Designing a minibinder against a bacterial RelE/ParE family toxin

The binder covers a β-sheet face of the target, a bacterial type II toxin-antitoxin system RelE/ParE family toxin, along with adjoining loops and helices. Leucines line this face, and charged residues surround it. The binder has 93 residues and three helices.

Target sequence: MRPRHKYEVKIMPHATRSLKKLNRDRELLERIDREIQSLVENPRPQGCKKLRSSKHDNLYRLRVGDWRILYAIEDDKLIVLILEVVRRDSAYIDI

Starting binder: GKSKAEKKKFKAFSKEVDKRLINFKKEVARVRKRPGLSKKERKRELDKLKRKIERQFANLVKKYGYSPKLEAIKRAEWFVEALVLNVLQAGDD

Computed backbone of the complex, before any changes:
């Protein structure tokens, strides 16, 4: 279901640092940035996953190849807060 | 925008988070690879690790005295919780 409002994307400093490290792989950085910016129009795109938490009900993960974008949605403020960009660790895939 | 002082403080906080997260990932991997555990025993061991890292992160959030604004504290809590859940729910996507 698509929201009718546009969200503002904000990026936490740790995520900014992670994105700066990706400057060495420009194709990957451009792909991740495109996915982040698409959250403006739809903060819950196909392929996103809500992280299961007893504490917070607004944490999400979006897969981009071998990478994941971790973010929080603040629907009342129309904010998508990028928490971190991390590489998928192969040691956890087999669970 | 964030002030220069706030950016420096969060960078220090983030470095401490990174150190604990690396160790947490190693401990989770050991529990996941350990033979002879039932599914329930493995879950129990992972829950122990989860509680440990949550205490460590709660202490870091307090130690770094994030802004008196409630939102800044909540965002730091979202950050650390998402990192933990990403590790524990790695196979969900």
């Amino acid at each position: 279901m698509r929201p009718r409002h546009k969200y503002e994307v904000k990026i936490m400093p740790h995520a900014t640092r992670s994105l700066k490290k990706l400057n060495r792989d420009r194709e990957l950085l451009e792909r991740i940035d495109r996915e982040i910016q698409s959250l403006v129009e739809n903060p819950r795109p196909q392929g996103c996953k809500k992280l299961r938490s007893s504490k917070h009900d607004n944490l999400y993960r979006l897969r981009v190849g071998d990478w994941r974008i971790l973010y929080a949605i603040e629907d009342d403020k129309l904010i998508v807060l990028i928490l971190e960009v991390v590489r998928r660790d192969s040691a956890y895939i087999d669970i | 925008g964030k002030s220069k002082a706030e950016k420096k403080k969060f960078k220090a906080f983030s470095k401490e988070v990174d150190k604990r997260l690396i160790n947490f990932k190693k401990e989770v991997a050991r529990v996941r690879k350990r033979p002879g555990l039932s599914k329930k025993e493995r879950k129990r061991e992972l829950d122990k690790l989860k509680r440990k890292i949550e205490r460590q992160f709660a202490n870091l959030v307090k130690k770094y005295g994030y802004s008196p604004k409630l939102e800044a504290i909540k965002r730091a809590e979202w950050f650390v919780e998402a990192l933990v859940l990403n590790v524990l729910q790695a196979g969900d996507d």

All structures and outcomes here come from computer prediction rather than measurement. Every change is made in the binder, and each trial is compared with the parent, the best design up to that point.

1. Problem: What do K50→Q and W78→L do to affinity for the target? Solution: They are predicted to raise it, and both are kept. In helix 3, W78 spreads across the sheet and hydrogen-bonds to target H56. Leucine retains only target H56, L59 and L83, while binder R75 gains target M12. A compact hydrophobic side chain may fit better here, although Q50, which has no steady target contact, could also contribute.

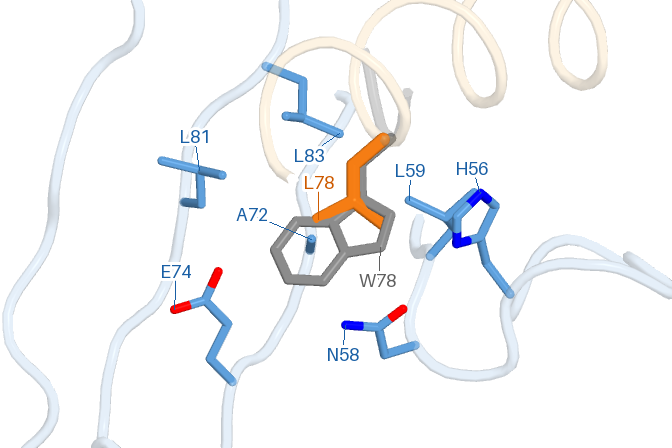
W78→L near target H56, L59 and L83, with the old side chain gray, the new one orange and target residues blue. The close-ups each come from a single predicted structure, whose polar contacts are dashed; only those that persist from model to model count as bonds in the text.

2. Problem: If we swap in G91→H, does the binder hold the target any differently? Solution: Yes, it is predicted to hold on better, and H91 joins the parent. Glycine in the binder's tail makes no lasting contact, whereas histidine lies against target Y92, plausibly because its ring offers a surface that glycine lacks. Binder K25 also gains a hydrogen bond to the backbone of target S90.

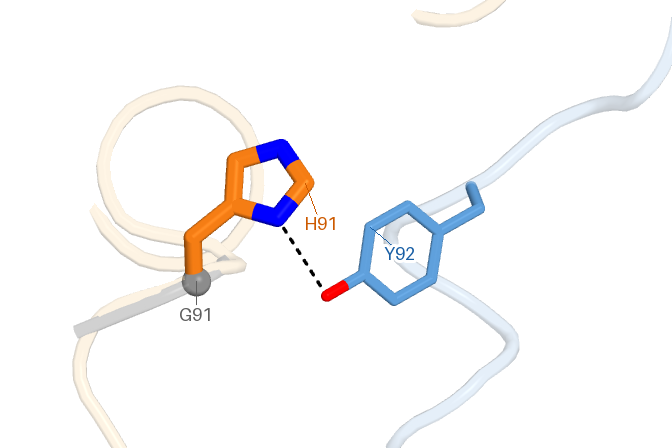
G91→H beside target Y92.

3. Problem: Does E71→A leave affinity intact? Solution: No, predicted affinity drops sharply, and the parent stays. E71, in helix 3, has no steady target partner in the parent, and the variant cannot be placed reliably on the target. The contacts do not explain the loss.

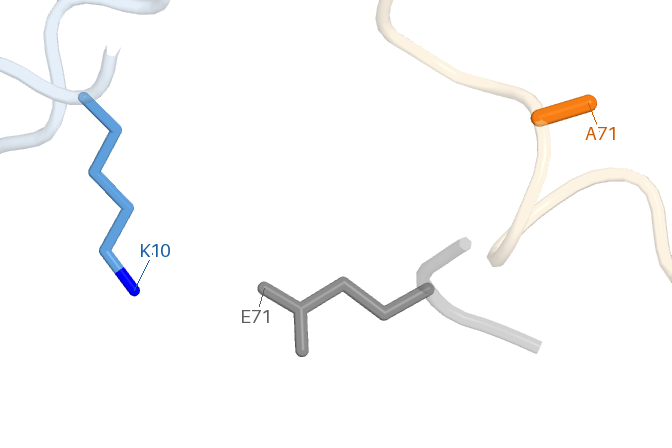
E71→A near target K10, with the variant laid onto the parent's pose.

4. Problem: How does K11→T change affinity? Solution: It probably lowers it, by prediction, so K11 stays. Both side chains only graze target R17 from helix 1. Elsewhere, binder S14 loses target H14 and binder K33 loses its salt bridge to target D94, so the effect may be indirect.

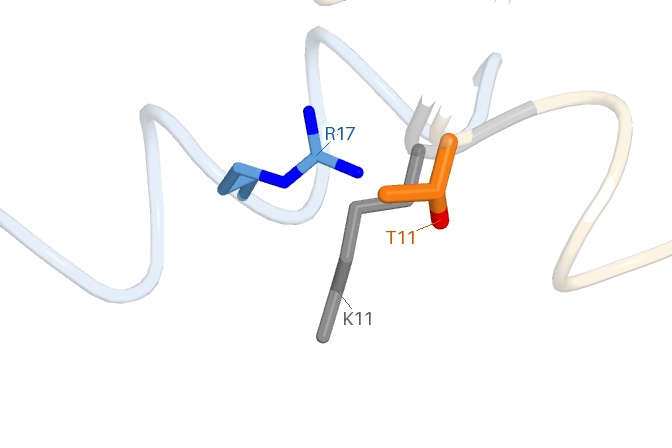
K11→T beside target R17.

5. Problem: After A82→Y and A90→H, does the binder bind more or less avidly? Solution: Far less avidly, as modelled, and neither is kept. A82, in helix 3, rests on target L70, and tyrosine extends to target L83 and E84 as well. In the tail, H90 touches target A91 but lacks alanine's backbone hydrogen bonds to target R68 and Y92. The bulky tyrosine may unseat the helix, but its effect is not isolated.

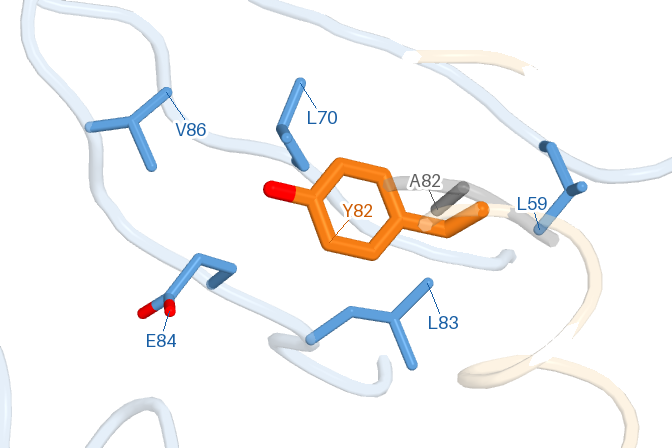
A82→Y among target L70, L83 and E84.

6. Problem: What binding is expected from K25→R, R75→K and D92→E relative to the parent? Solution: It is expected to be greatly impaired, so the parent stays. In helix 1, R25 gives up lysine's hold on target I93 and the backbone of target S90. K75 keeps target M12 and L81, and E92 in the tail adds salt bridges to target K49 and R52. The loss at position 25 may matter, but the contacts do not single out a cause.

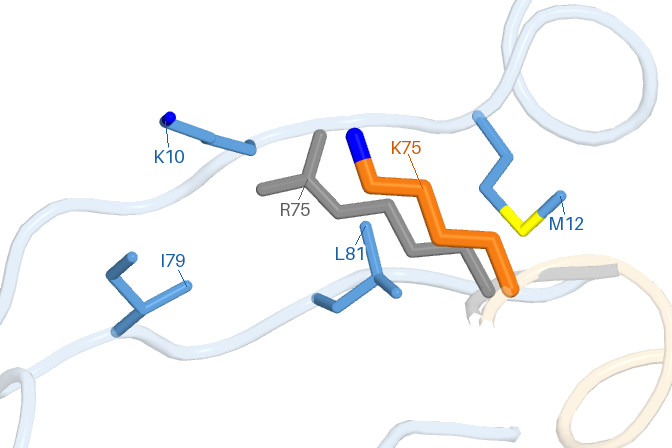
R75→K near target K10, M12 and L81.

7. Problem: What does K11→A do to affinity? Solution: It lowers predicted affinity and is dropped. Alanine loses the faint contact with target R17. As with threonine, binder S14 and K33 lose target H14 and D94 respectively, suggesting that helix 1 sits differently.

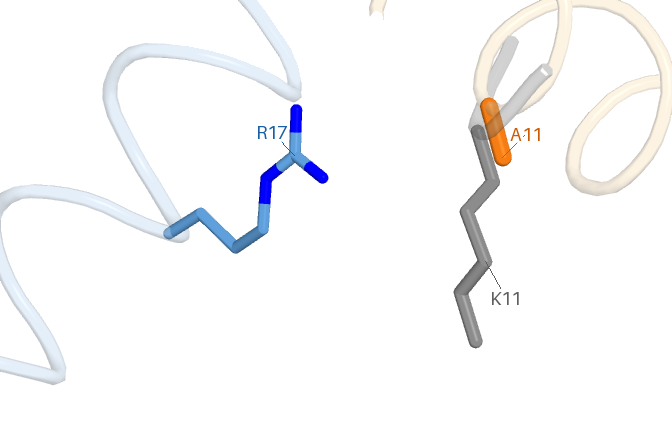
K11→A beside target R17.

8. Problem: With A82→M and L83→N swapped in, does the binder hold on any differently? Solution: Yes, its predicted hold is much weaker, and both are dropped. The binder adopts another pose, in which position 82 leaves target L70 and position 83 moves from target E84 to target L81. Extra bulk at 82, a polar group at 83, or both may spoil the fit of helix 3 against the hydrophobic sheet.

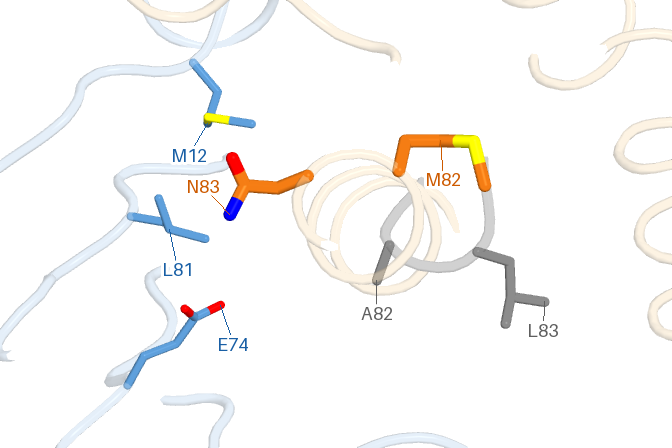
L83→N and A82→M near target M12, E74 and L81, with the parent laid onto the new pose.

9. Problem: Does L78→M leave affinity intact? Solution: Yes, computed affinity is about the same, and the parent keeps leucine. Methionine still meets target H56 and L59, and trades target L83 for A72. A flexible hydrophobic side chain of similar size apparently serves about as well.

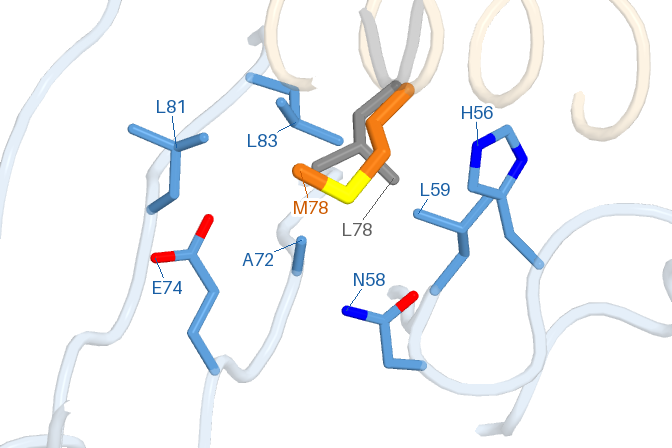
L78→M among target H56, L59, A72 and L83.

10. Problem: How do I22→L, R30→D and L85→Y change affinity? Solution: Predicted affinity is essentially unchanged, and none is kept. In helix 1, positions 22 and 30 lose glancing contacts with target I93 and I95. In helix 3, Y85 keeps leucine's partners, target L51 and S53, and adds target R52. This loop seems to have room for a ring.

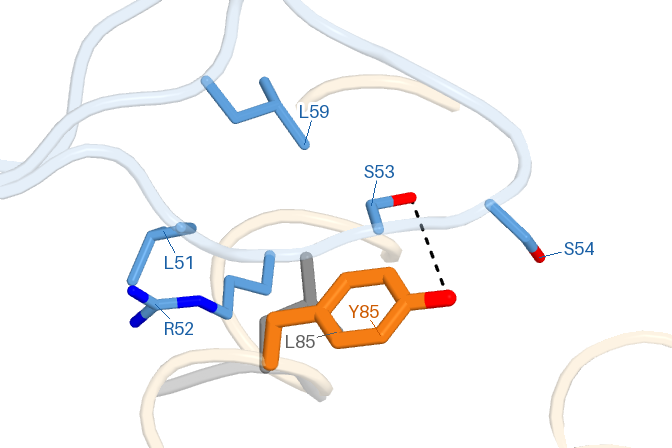
L85→Y beside target L51, R52 and S53.

11. Problem: After K11→Q, does the binder bind more or less avidly? Solution: Apparently neither; modelled binding looks unchanged, and the parent stays. Glutamine loses the light touch on target R17, so that contact alone is unlikely to explain the alanine result.

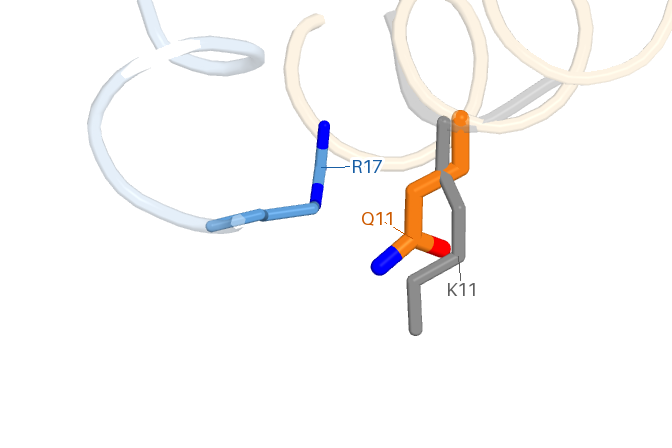
K11→Q beside target R17.

12. Problem: What is the expected outcome of K2→Y and K11→Y? Solution: Binding is expected to be comparable to the parent's, and neither is kept. The lysines only skim the target, whereas Y2, near the binder's N terminus, lies against target P13, and Y11 against target P13 and R17. Binder K25 and K33 lose polar contacts, which may offset the added packing.

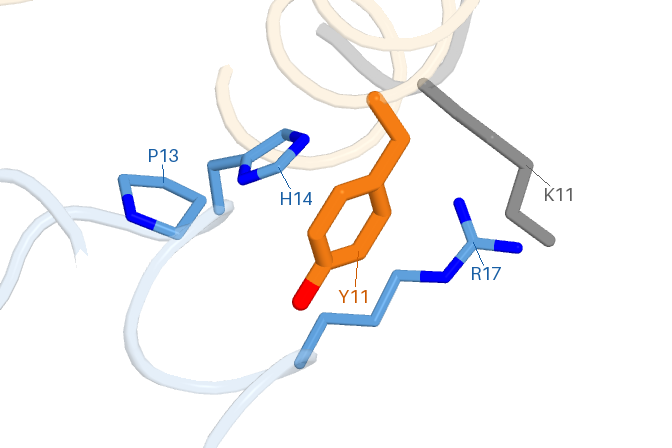
K11→Y near target P13, H14 and R17.

13. Problem: What do K11→A, R30→K and R75→D do to affinity? Solution: Nothing meaningful; predicted affinity holds steady, and the parent stays. Positions 11 and 30 lose marginal contacts with target R17 and I95. D75 still meets target M12 and L81, but exchanges a like-charge neighbor, target K10, for another, target E74. Since K11→A alone is unfavorable, the other changes may compensate, though the contacts do not show how.

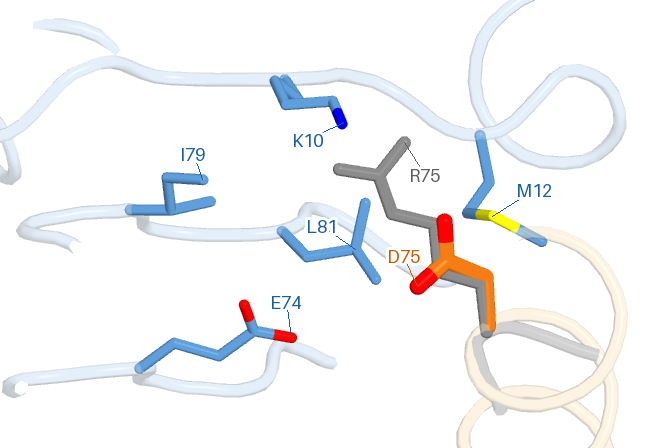
R75→D among target K10, M12, E74 and L81.

14. Problem: If we swap in D18→N and L78→P, does the hold differ? Solution: Yes, it is predicted to weaken, and both are dropped. In helix 1, position 18 trades a hydrogen bond to target H14 for one to the backbone of target I93. P78 scarcely reaches target H56, L59 and L83, which leucine covers. Proline also tends to disrupt helices, making it a plausible but unproven cause.

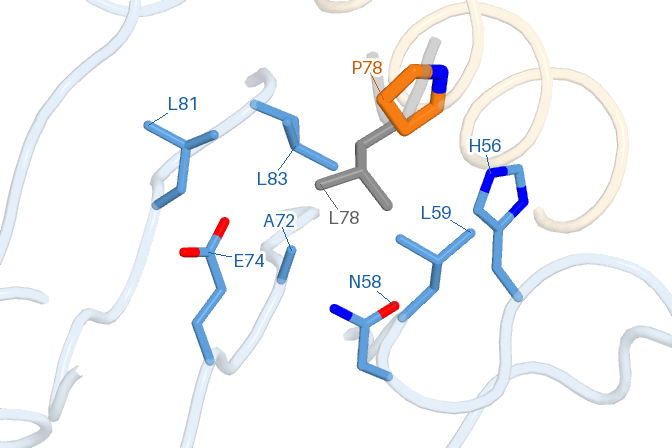
L78→P near target H56, L59 and L83.

15. Problem: Does I22→T leave affinity as it is? Solution: No, predicted affinity actually increases, and T22 joins the parent. Isoleucine brushes target I93, while threonine has no steady partner. Binder F10 and S14 lose contacts around target P13 and H14, as binder E77 meets target H56 and binder E81 hydrogen-bonds to target S53. Similar shifts accompany the loss in trial 14, so the contacts leave this gain unexplained.

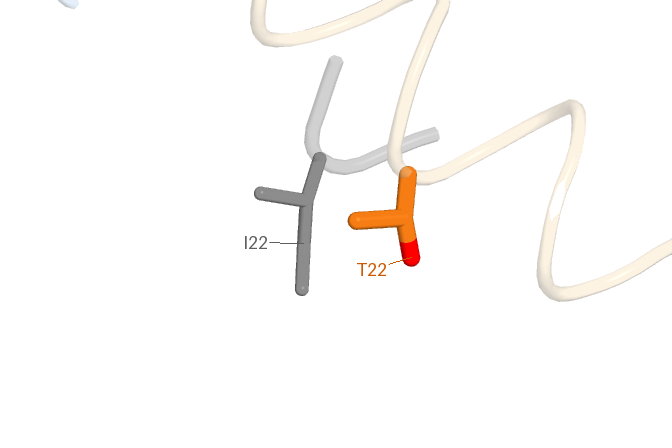
I22→T, with no target residue close enough to be drawn.

16. Problem: How does E54→Q change affinity? Solution: It probably leaves it unchanged, by prediction, and E54 stays. In helix 2, glutamate forms a salt bridge with target K55, which neutral glutamine only grazes. The charge pair seems dispensable, perhaps because water competes for both partners.

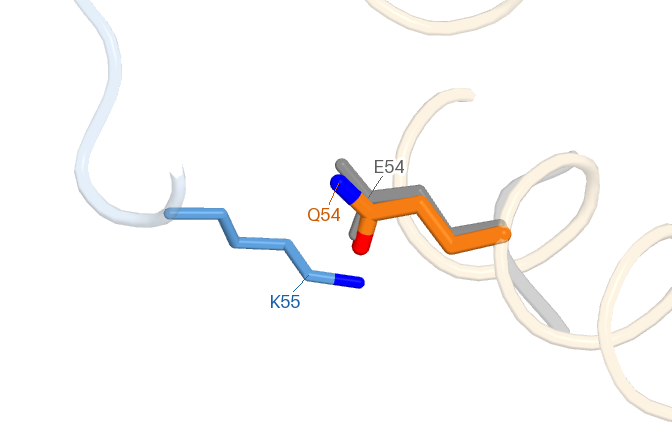
E54→Q beside target K55.

17. Problem: After R32→A, A72→T and K74→R, is binding more or less avid? Solution: More avid, the prediction suggests, and all are kept. In helix 1, A32 settles against target A91, which arginine only skims. In helix 3, position 72 stays without a steady contact, while R74, unlike lysine, forms a salt bridge with target E74, despite the nearby positive charge of target K77. Closer packing and the new charge pair may both help, but no change is tested alone.

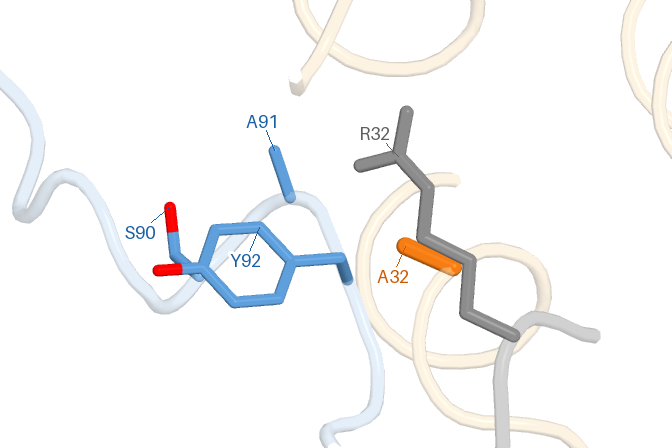
R32→A near target S90, A91 and Y92, with the parent laid onto the new pose.

18. Problem: What binding is expected from D18→L, R75→Y and A90→H? Solution: It is expected to match the parent's roughly, and none is kept. L18 exchanges a salt bridge to target R17 for contact with target P13. Y75 keeps target M12 and L81 without placing a positive charge near target K10. H90 retains the backbone hydrogen bond to target R68. Its tolerance here points toward A82→Y as the trouble in trial 5, although the backgrounds differ.

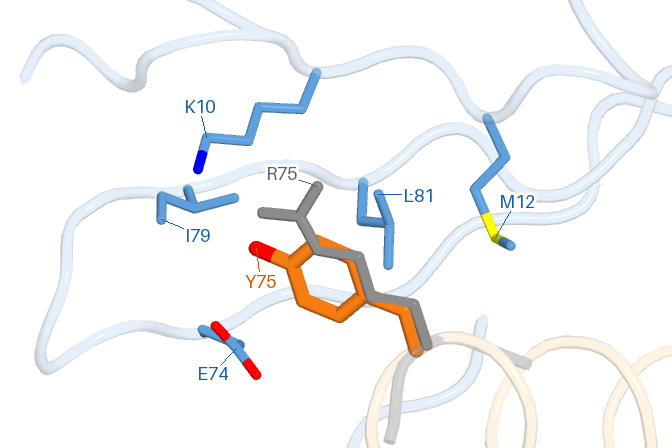
R75→Y near target K10, M12 and L81.

The best design overall comes from trial 17 and carries I22→T, R32→A, K50→Q, A72→T, K74→R, W78→L and G91→H. It is predicted to bind far better than the starting binder, and its interface is modelled with confidence.

Final binder: GKSKAEKKKFKAFSKEVDKRLTNFKKEVARVAKRPGLSKKERKRELDKLQRKIERQFANLVKKYGYSPKLETIRRAELFVEALVLNVLQAHDD

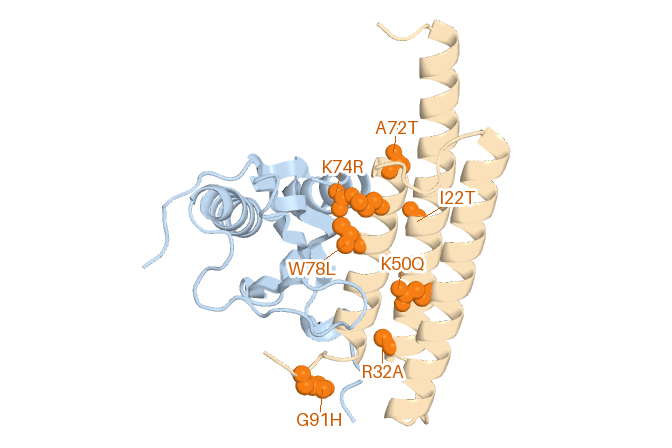
The final complex, with the target pale blue, the binder pale orange and side chains that differ from the start as orange spheres.

The predictions favor a helix that lays modestly sized hydrophobic side chains on the target's sheet. Leucine or methionine suits binder position 78, against target H56 and L59, and alanine suits position 82, over target L70. Binder F79, never varied, covers target M12, H14 and L83. Position 85 accepts leucine or tyrosine beside target L51, and position 75 reaches target M12 and L81 with varied side chains.

Polar contacts surround this core. Binder N86 and D93 engage target R61 and R68, and binder E81 hydrogen-bonds to target S53 and H56, though none is tested directly. Binder K25 and R74 pair with target E84 and E74 respectively. Histidine at 91, against target Y92, and threonine at 22, which ends up hydrogen-bonded to target H14, are each favored as single changes. Binder A32 and R74 are favored as part of a group.

The predictions disfavor the combinations containing bulk at 82, asparagine at 83 or proline at 78, as well as the seemingly conservative set K25→R, R75→K and D92→E. They also argue against alanine at 71, and against alanine or threonine as a lone change at 11, even though these binder positions make little direct contact with the target.